# An antibody Fv against a SnoaL-like domain-containing protein

Target, a SnoaL-like domain-containing protein: MTMTMPGPIAKYFAADRTGGEAFADCFAETAIVRDEGQVHEGRAAILRWKSGASAKYSYTSEPFAIEQDGEKTIVLSHLTGNFPGSPIDLRYAFTLEGDRIARLEIGS

Starting Fv, numbered sequentially along each chain: VH: EVQLVQSGAEVKKPGSSVKVSCKASGGSIKYLGISWVRQAPGQGLEWMGGILNFFGTANYAQKFQGRVTITADESTSTAYMELSSLRSEDTAVYYCARLLSYVPPEGGSWGQGTLVTVSS VL: NFMLTQPHSVSESPGKTVTISCTRSSGNIGNVLLYWYQQRPGSAPTTVIYRGNERPSGVPDRFSGSIDSSSNSASLTISGLKTEDEADYYCQSFSLSTNSIVFGGGTKLTVL

Backbone model:
């Protein structure tokens, strides 16, 4: 696997294991995450969203495909864990602003 | 290990519809990434569409948009492909297959194929 | 919105090595998983390479897959060629932007 990821996206997946300030730091201050029909605005809300998911489930995430689609960077990741429906492949749509994530949509 | 078993061969008249089934022996059908692929005599593999997302909604190749409907039934672990307004050029072997799978494809990533013959 | 291009046919003698190419027209071939399928006459395709270079259980180690980023191509290499390797071979990838599957045109391998 020789997949090349933009820095903030690589940081997102790396920080997924640790959470905290490192995870929040990959996002712009006004970033938006849309996940499971819920919208999380700003770093504080995004960190609460991540903390909640980590408290509820234990999982690993292995990105395995990346492609540019206009201004979006699309990533597929293989998730394995104790959540209902595991294992699953999830689609991530990132919009970057400089070296930060401005928008992330998870789904499909 | 997942195995895919398809319904039997069909002979159809032009203008009619055909519905081919694909029963999976493992996993949740909507998360298996089931695609439908056809192969006309002497031709290559042609993707028709599939259920390739978490929500179980189908995506279709442009060529088949409006003529093909792909569905899945969790209770019977069966995917279906229905092709309408059949023409003689729709004569082909139709396969169900797992074409977007991160995990190793242990033996059963393709169904055995279903021959659909469209003739007057 | 890309194509995968394969040679129409290749041939080689038993015991020799053959390489079948699969060239992607746009986008980076190494950024998305790539699969190789073998199809013998009258049979369904079977997977011989998944995730670019890995073999499913039961596939002989004389089958190998590789990706060359500089030519934006994948290769299926079959060494120690046997008469039972005579088949059609397809590469396959997918488009994340259109959420769709893309096949190469297929390559007929003849073992003489």

All structures and binding outcomes here are computed predictions, and none has been measured.

## The VL loops and CDR-H3

Design 1. True or false: with VL N31F and VL S97D, the Fv binds less well than the starting design, our first reference.

Prediction: true, far less well. In CDR-L1, VL Asn31 hydrogen-bonds to the backbone of target Thr4 and Ile66, while VL Ser97 in CDR-L3 rests against target Asp69. Phenylalanine has no side-chain hydrogen bond to offer, and aspartate may repel Asp69. Either could be responsible, but no reliable complex emerges to tell us.

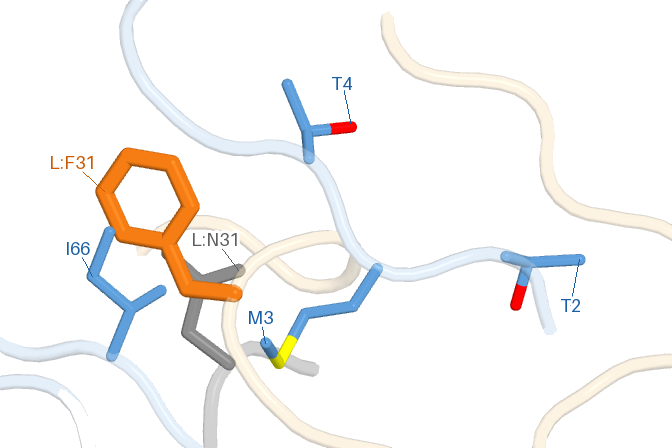
VL N31F near target Thr4 and Ile66, with the old side chain gray, the new one orange and target residues blue. Throughout, dashed lines are the polar contacts of just the one model drawn; a bond that most other predictions lack is treated as absent in the text.

Design 2. Is binding impaired by VH L100V with VL L96G?

Prediction: yes, severely. VL Leu96 nestles among target Ala65, Ile66, Glu67, Ile74 and Leu76, a largely hydrophobic patch of strand residues, and VH Leu100 in CDR-H3 also meets Leu76. The variant cannot be placed with confidence. Glycine presumably leaves the patch uncovered, though the edits are not separated.

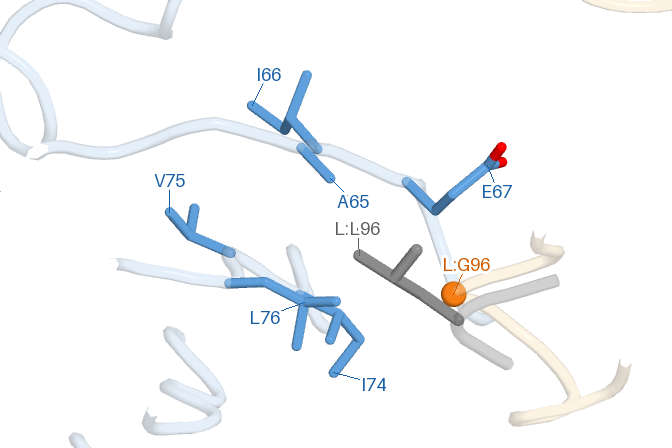
VL L96G among target Ala65, Ile74 and Leu76.

Design 3. Assume VH Y102D is introduced. Does predicted binding drop?

Prediction: yes, sharply. In CDR-H3, VH Tyr102 lays its ring against target Phe64 and His78 and hydrogen-bonds to Glu62. Aspartate removes the ring and would bring a negative charge toward that glutamate, which may be why no dependable binding mode appears.

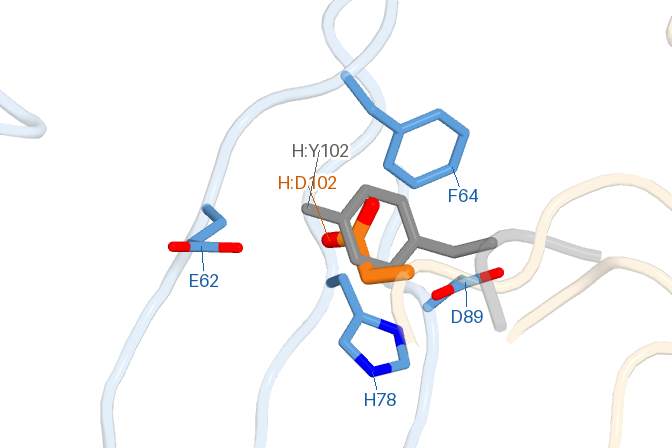
VH Y102D beside target Glu62, Phe64 and His78.

Design 4. Should we expect VH L100W with VL L96Q to boost binding?

Prediction: no, expect a steep decline. Glutamine would put a polar amide on the hydrophobic patch, and tryptophan may crowd target Leu76. With the complex uncertain, both explanations are inferences.

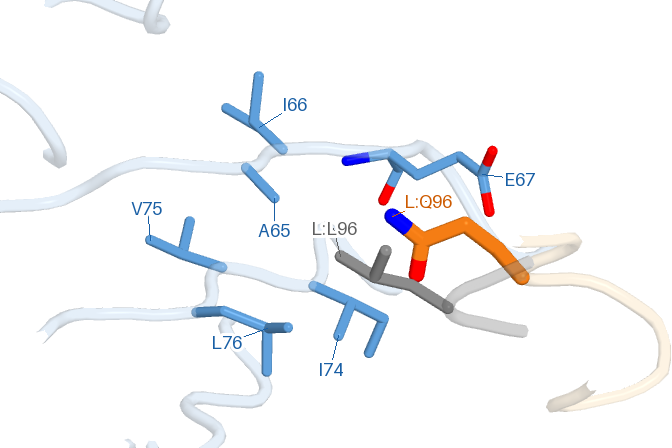
VL L96Q, overlaid on the reference pose near target Ile74 and Leu76.

Design 5. Can you tell me whether VH N53P with VH Y102T weakens or strengthens the grip?

Prediction: it weakens it greatly. VH Asn53 in CDR-H2 only grazes target Ser108, but proline could distort its loop. Threonine probably cannot span the surface that VH Tyr102 covers. There is no trustworthy structure to apportion the loss.

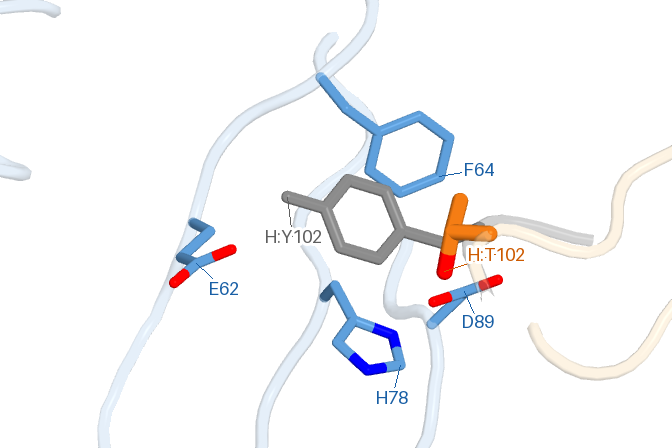
VH Y102T, overlaid on the reference pose near target Glu62, Phe64 and His78.

Design 6. True or false: with VH L100R and VL L96H, the Fv no longer binds as well as the reference.

Prediction: true, by a wide margin. Both leucines touching target Leu76 become polar, and the Fv finds no convincing position. Burying polar groups on this patch is probably costly.

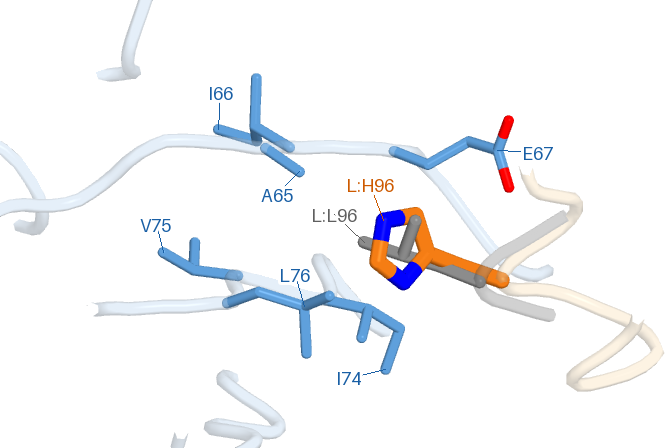
VL L96H, overlaid on the reference pose near target Ala65, Ile74 and Leu76.

## Around target Phe64 and the Gly85 loop

Design 7. Is binding impaired by VH Y31H with VL L33F?

Prediction: yes, it is impaired. VH Tyr31 in CDR-H1 leans on target Ile88, whereas histidine makes no lasting contact. VL Phe33 touches target Met1 and Phe64 just as leucine does, but nearby VL Asn31 loses its hydrogen bond to target Thr4. Either edit could carry the cost.

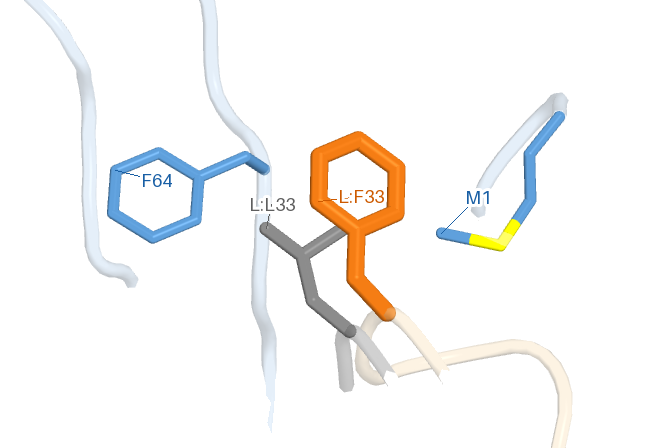
VL L33F beside target Met1 and Phe64.

Design 8. Suppose we introduce VH Y102V and VL F94L. Is binding predicted to fall?

Prediction: yes, it falls. Valine still meets target Phe64 and His78 but cannot hydrogen-bond to Glu62. VL Phe94 covers target Ala65 and Leu76, while leucine merely brushes Leu76. Contacts with target Ile88 and Thr4 also go, and gains elsewhere, including a backbone bond to Phe64, apparently fail to compensate.

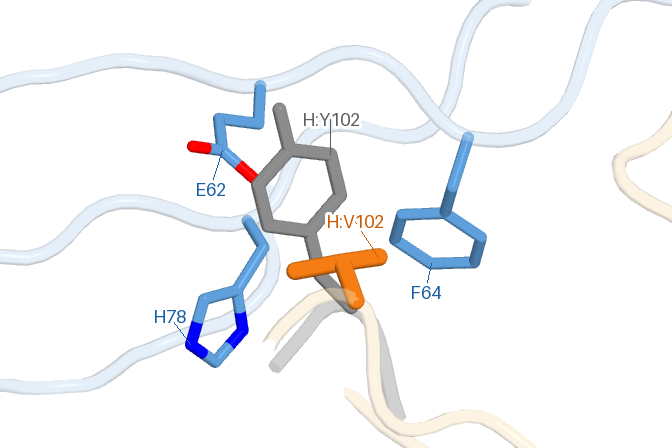
VH Y102V near target Glu62, Phe64 and His78, with the reference overlaid on the new pose.

Design 9. Should we expect VH Y31K to boost binding?

Prediction: yes, a boost is likely. Lysine trades tyrosine's packing against target Ile88 for a hydrogen bond to the Gly85 backbone. A long, flexible donor plausibly suits this loop. Elsewhere, VL Ser97 gains a hydrogen bond to target Glu67, VL Arg24 loses its salt bridge to that residue, and VL Leu96 loses its backbone bond to target Arg91. This design becomes the reference.

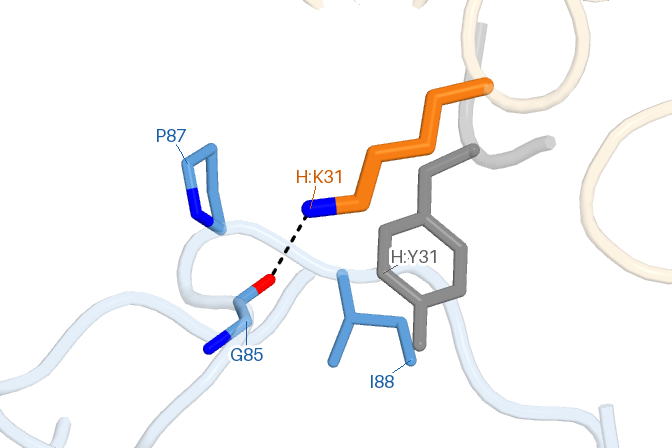
VH Y31K beside target Gly85, Pro87 and Ile88.

## CDR-L3 and CDR-H2 on the target's strands

Design 10. Would you say VL N31D with VL L96F loosens or tightens the grip?

Prediction: it loosens it drastically. Aspartate lacks the amide donor that VL Asn31 may use at target Thr4. Phenylalanine is hydrophobic but may fit leucine's site poorly. No reliable complex distinguishes these possibilities.

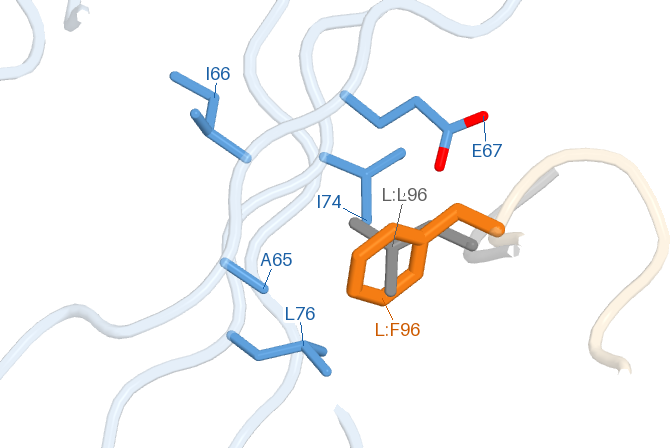
VL L96F, overlaid on the reference pose near target Ile66, Ile74 and Leu76.

Design 11. True or false: VL L96Y alone leaves the Fv binding less well than the reference.

Prediction: true, much less well. This single edit is enough to leave the binding mode unresolved. The site around target Ile74 and Leu76 seems to need leucine's compact, branched shape more than extra surface.

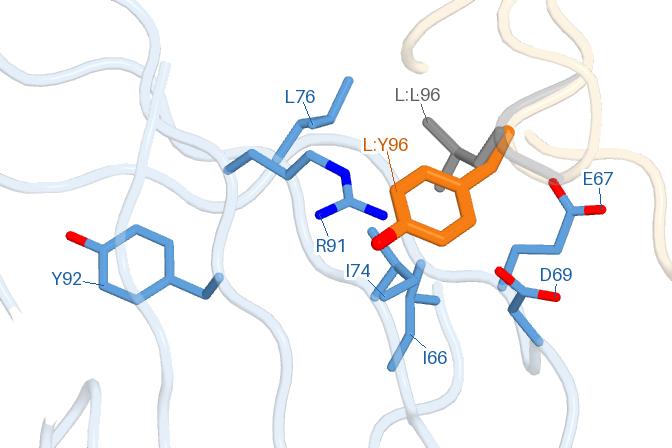
VL L96Y, overlaid on the reference pose near target Ile74, Leu76 and Arg91.

Design 12. Does binding suffer with VH F54R and VH Y102L?

Prediction: yes, badly. In the current reference, VH Phe54 lies against target Leu76 and Asp89. Arginine turns instead to target Ile88 and Leu90, with a salt bridge to Asp35 and a hydrogen bond to the Ile106 backbone. VH Leu102 keeps target Phe64 and His78 but loses Glu62. The new polar contacts apparently do not repay the losses.

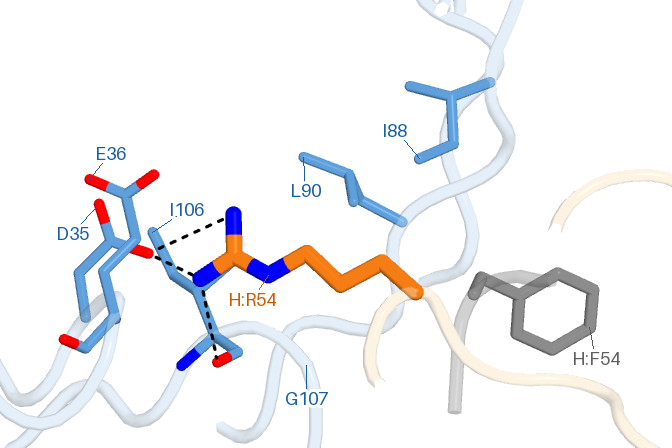
VH F54R near target Asp35, Leu90 and Ile106, with the reference overlaid on the new pose.

Design 13. Assume VH F54Y and VL N53D are introduced. Is binding predicted to drop?

Prediction: no, it rises. Tyrosine keeps the ring against target Leu76 and Asp89 and also reaches Arg91, while neighbouring VH Asn53 gains a hydrogen bond to Asp89. VL position 53, in CDR-L2, has no stable target contact before or after. Tyrosine is thus the likelier contributor, though it is not tested alone. Both edits enter the reference.

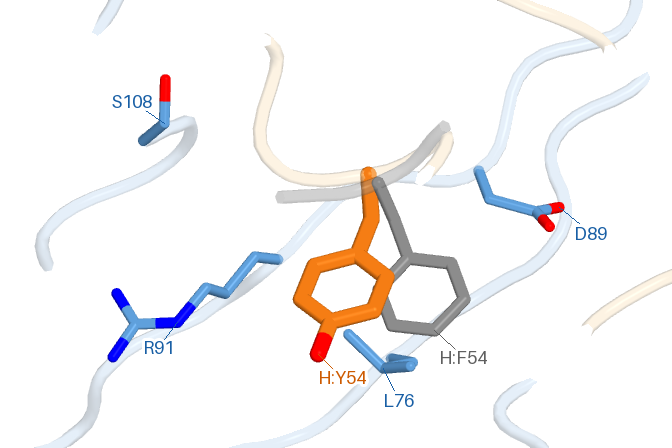
VH F54Y beside target Leu76, Asp89 and Arg91.

## CDR-L1 and its partners across the interface

Design 14. Should we expect a gain from VL G30Y?

Prediction: no, expect a large decline. VL Gly30 hydrogen-bonds through its backbone to target Thr2. A bulky ring may crowd that segment or disturb a turn that favors glycine, but the variant's placement is too uncertain to say.

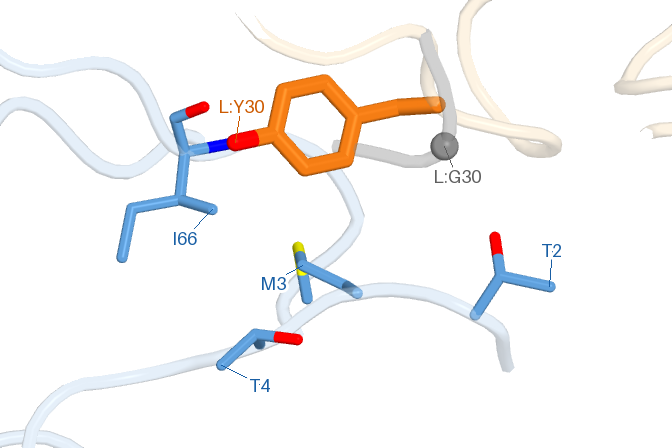
VL G30Y, overlaid on the reference pose near target Thr2, Met3 and Thr4.

Design 15. Can you say whether VH L100V with VL L33P weakens or strengthens the hold?

Prediction: it strengthens it. VH Leu100 has no persistent target contact in this reference, and neither does valine. VL Pro33 keeps leucine's contact with target Phe64 and adds Ala65, which VL Val32 releases. VL Ser95 and the VL Ser97 backbone gain hydrogen bonds to target Glu67.

Proline may steady CDR-L1, though neither edit is isolated. Both join the reference. Since valine is tolerated here, VL L96G looks the likelier cause of the loss in design 2.

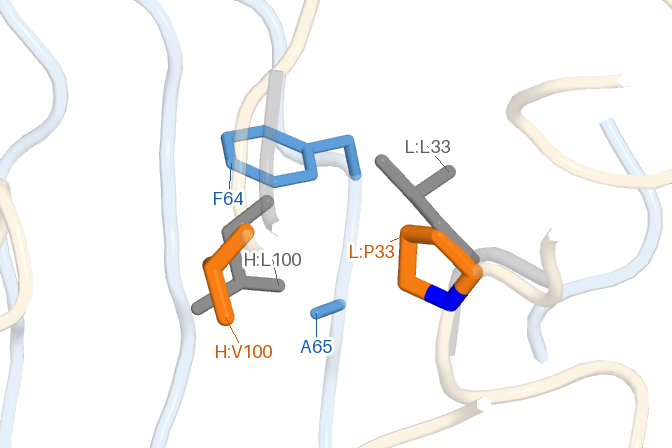
VL L33P and VH L100V, with target Phe64 and Ala65.

Design 16. True or false: with VH F55T and VL L96T, binding falls short of the reference.

Prediction: true, far short. VH Phe55 in CDR-H2 rests on target Arg91 and Ser108, and VL Leu96 still fills its patch. Two small, polar threonines probably surrender packing at both sites, and no credible complex results.

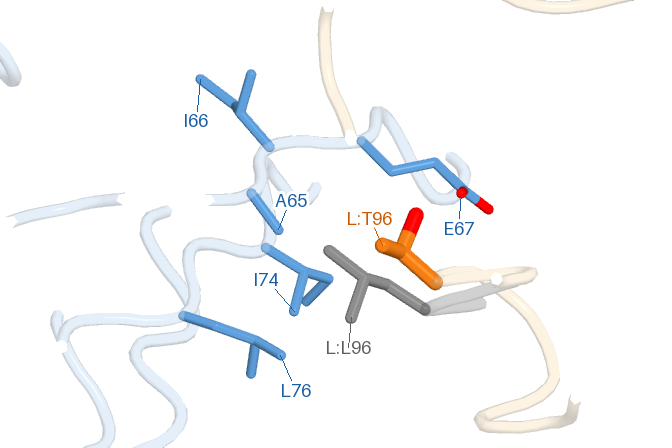
VL L96T, overlaid on the reference pose near target Ala65, Ile74 and Leu76.

Design 17. Is binding impaired by VH Y54R with VL G30Q?

Prediction: yes, impaired. Arginine leaves target Leu76, Asp89 and Arg91 for Leu90. Its neighbours lose contacts too: VH Asn53 with target Asp89, and VH Phe55 with target Arg91. VL Gln30 hydrogen-bonds to target Thr2 and adds Thr4, so suspicion falls mainly on arginine.

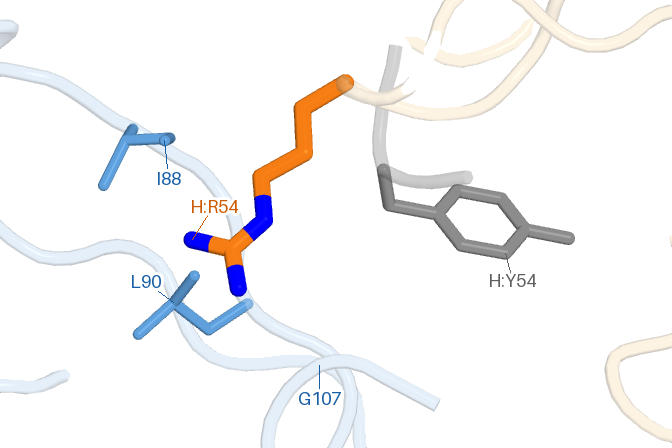
VH Y54R near target Ile88, Leu90 and Gly107, with the reference overlaid on the new pose.

Design 18. Suppose VH Y102T and VL P33D are introduced. Does predicted binding drop?

Prediction: yes, steeply. Threonine touches target Glu62, Phe64 and His78 without tyrosine's hydrogen bond. Aspartate gains a backbone bond to target Phe64 but gives up Ala65. The Fv shifts, VH Asn53 loses its bond to target Asp89, and VH Phe55 stops packing against target Arg91 and Ser108. New packing elsewhere seems insufficient to offset this.

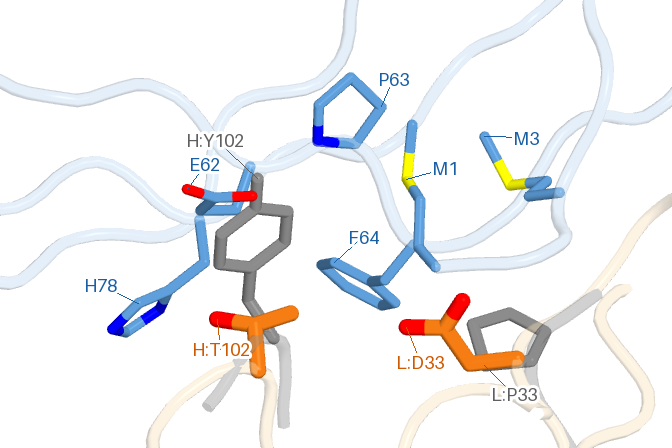
VH Y102T and VL P33D near target Glu62, Phe64 and His78, with the reference overlaid on the new pose.

## The whole interface

The best overall is design 15, predicted to bind far better than the start. It carries VH Y31K, F54Y and L100V, and VL L33P and N53D.

Its sequence: VH: EVQLVQSGAEVKKPGSSVKVSCKASGGSIKKLGISWVRQAPGQGLEWMGGILNYFGTANYAQKFQGRVTITADESTSTAYMELSSLRSEDTAVYYCARLVSYVPPEGGSWGQGTLVTVSS VL: NFMLTQPHSVSESPGKTVTISCTRSSGNIGNVPLYWYQQRPGSAPTTVIYRGDERPSGVPDRFSGSIDSSSNSASLTISGLKTEDEADYYCQSFSLSTNSIVFGGGTKLTVL

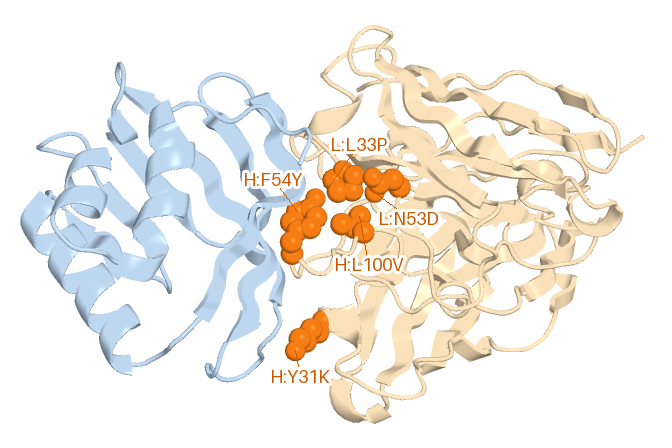
The final complex, with the target pale blue, the binder pale orange and side chains that differ from the start as orange spheres.

What does this target want? The predictions favor leucine at VL 96 and tyrosine at VH 102. The leucine fits the patch around target Ile74 and Leu76, with VL Phe94 alongside. The tyrosine combines packing against target Phe64 and His78 with a hydrogen bond to Glu62. Every design replacing either fares worse.

Around these anchors, they favor aromatic VH Tyr54 and Phe55 near target Arg91, VH Lys31 as a donor to the target's Gly85 loop, and compact VL Pro33 against target Phe64 and Ala65. Small residues supply further hydrogen bonds: VL Gly30 and Asn31 to the target's N-terminal segment, VL Ser95 and Ser97 to target Glu67, and VH Asn53 to target Asp89.

They disfavor tyrosine at VL 30 or 96 and aspartate at VH 102. Paired edits also argue, less directly, against glycine, phenylalanine or polar residues at VL 96, other small residues at VH 102, and arginine at VH 54, even when it forms a salt bridge.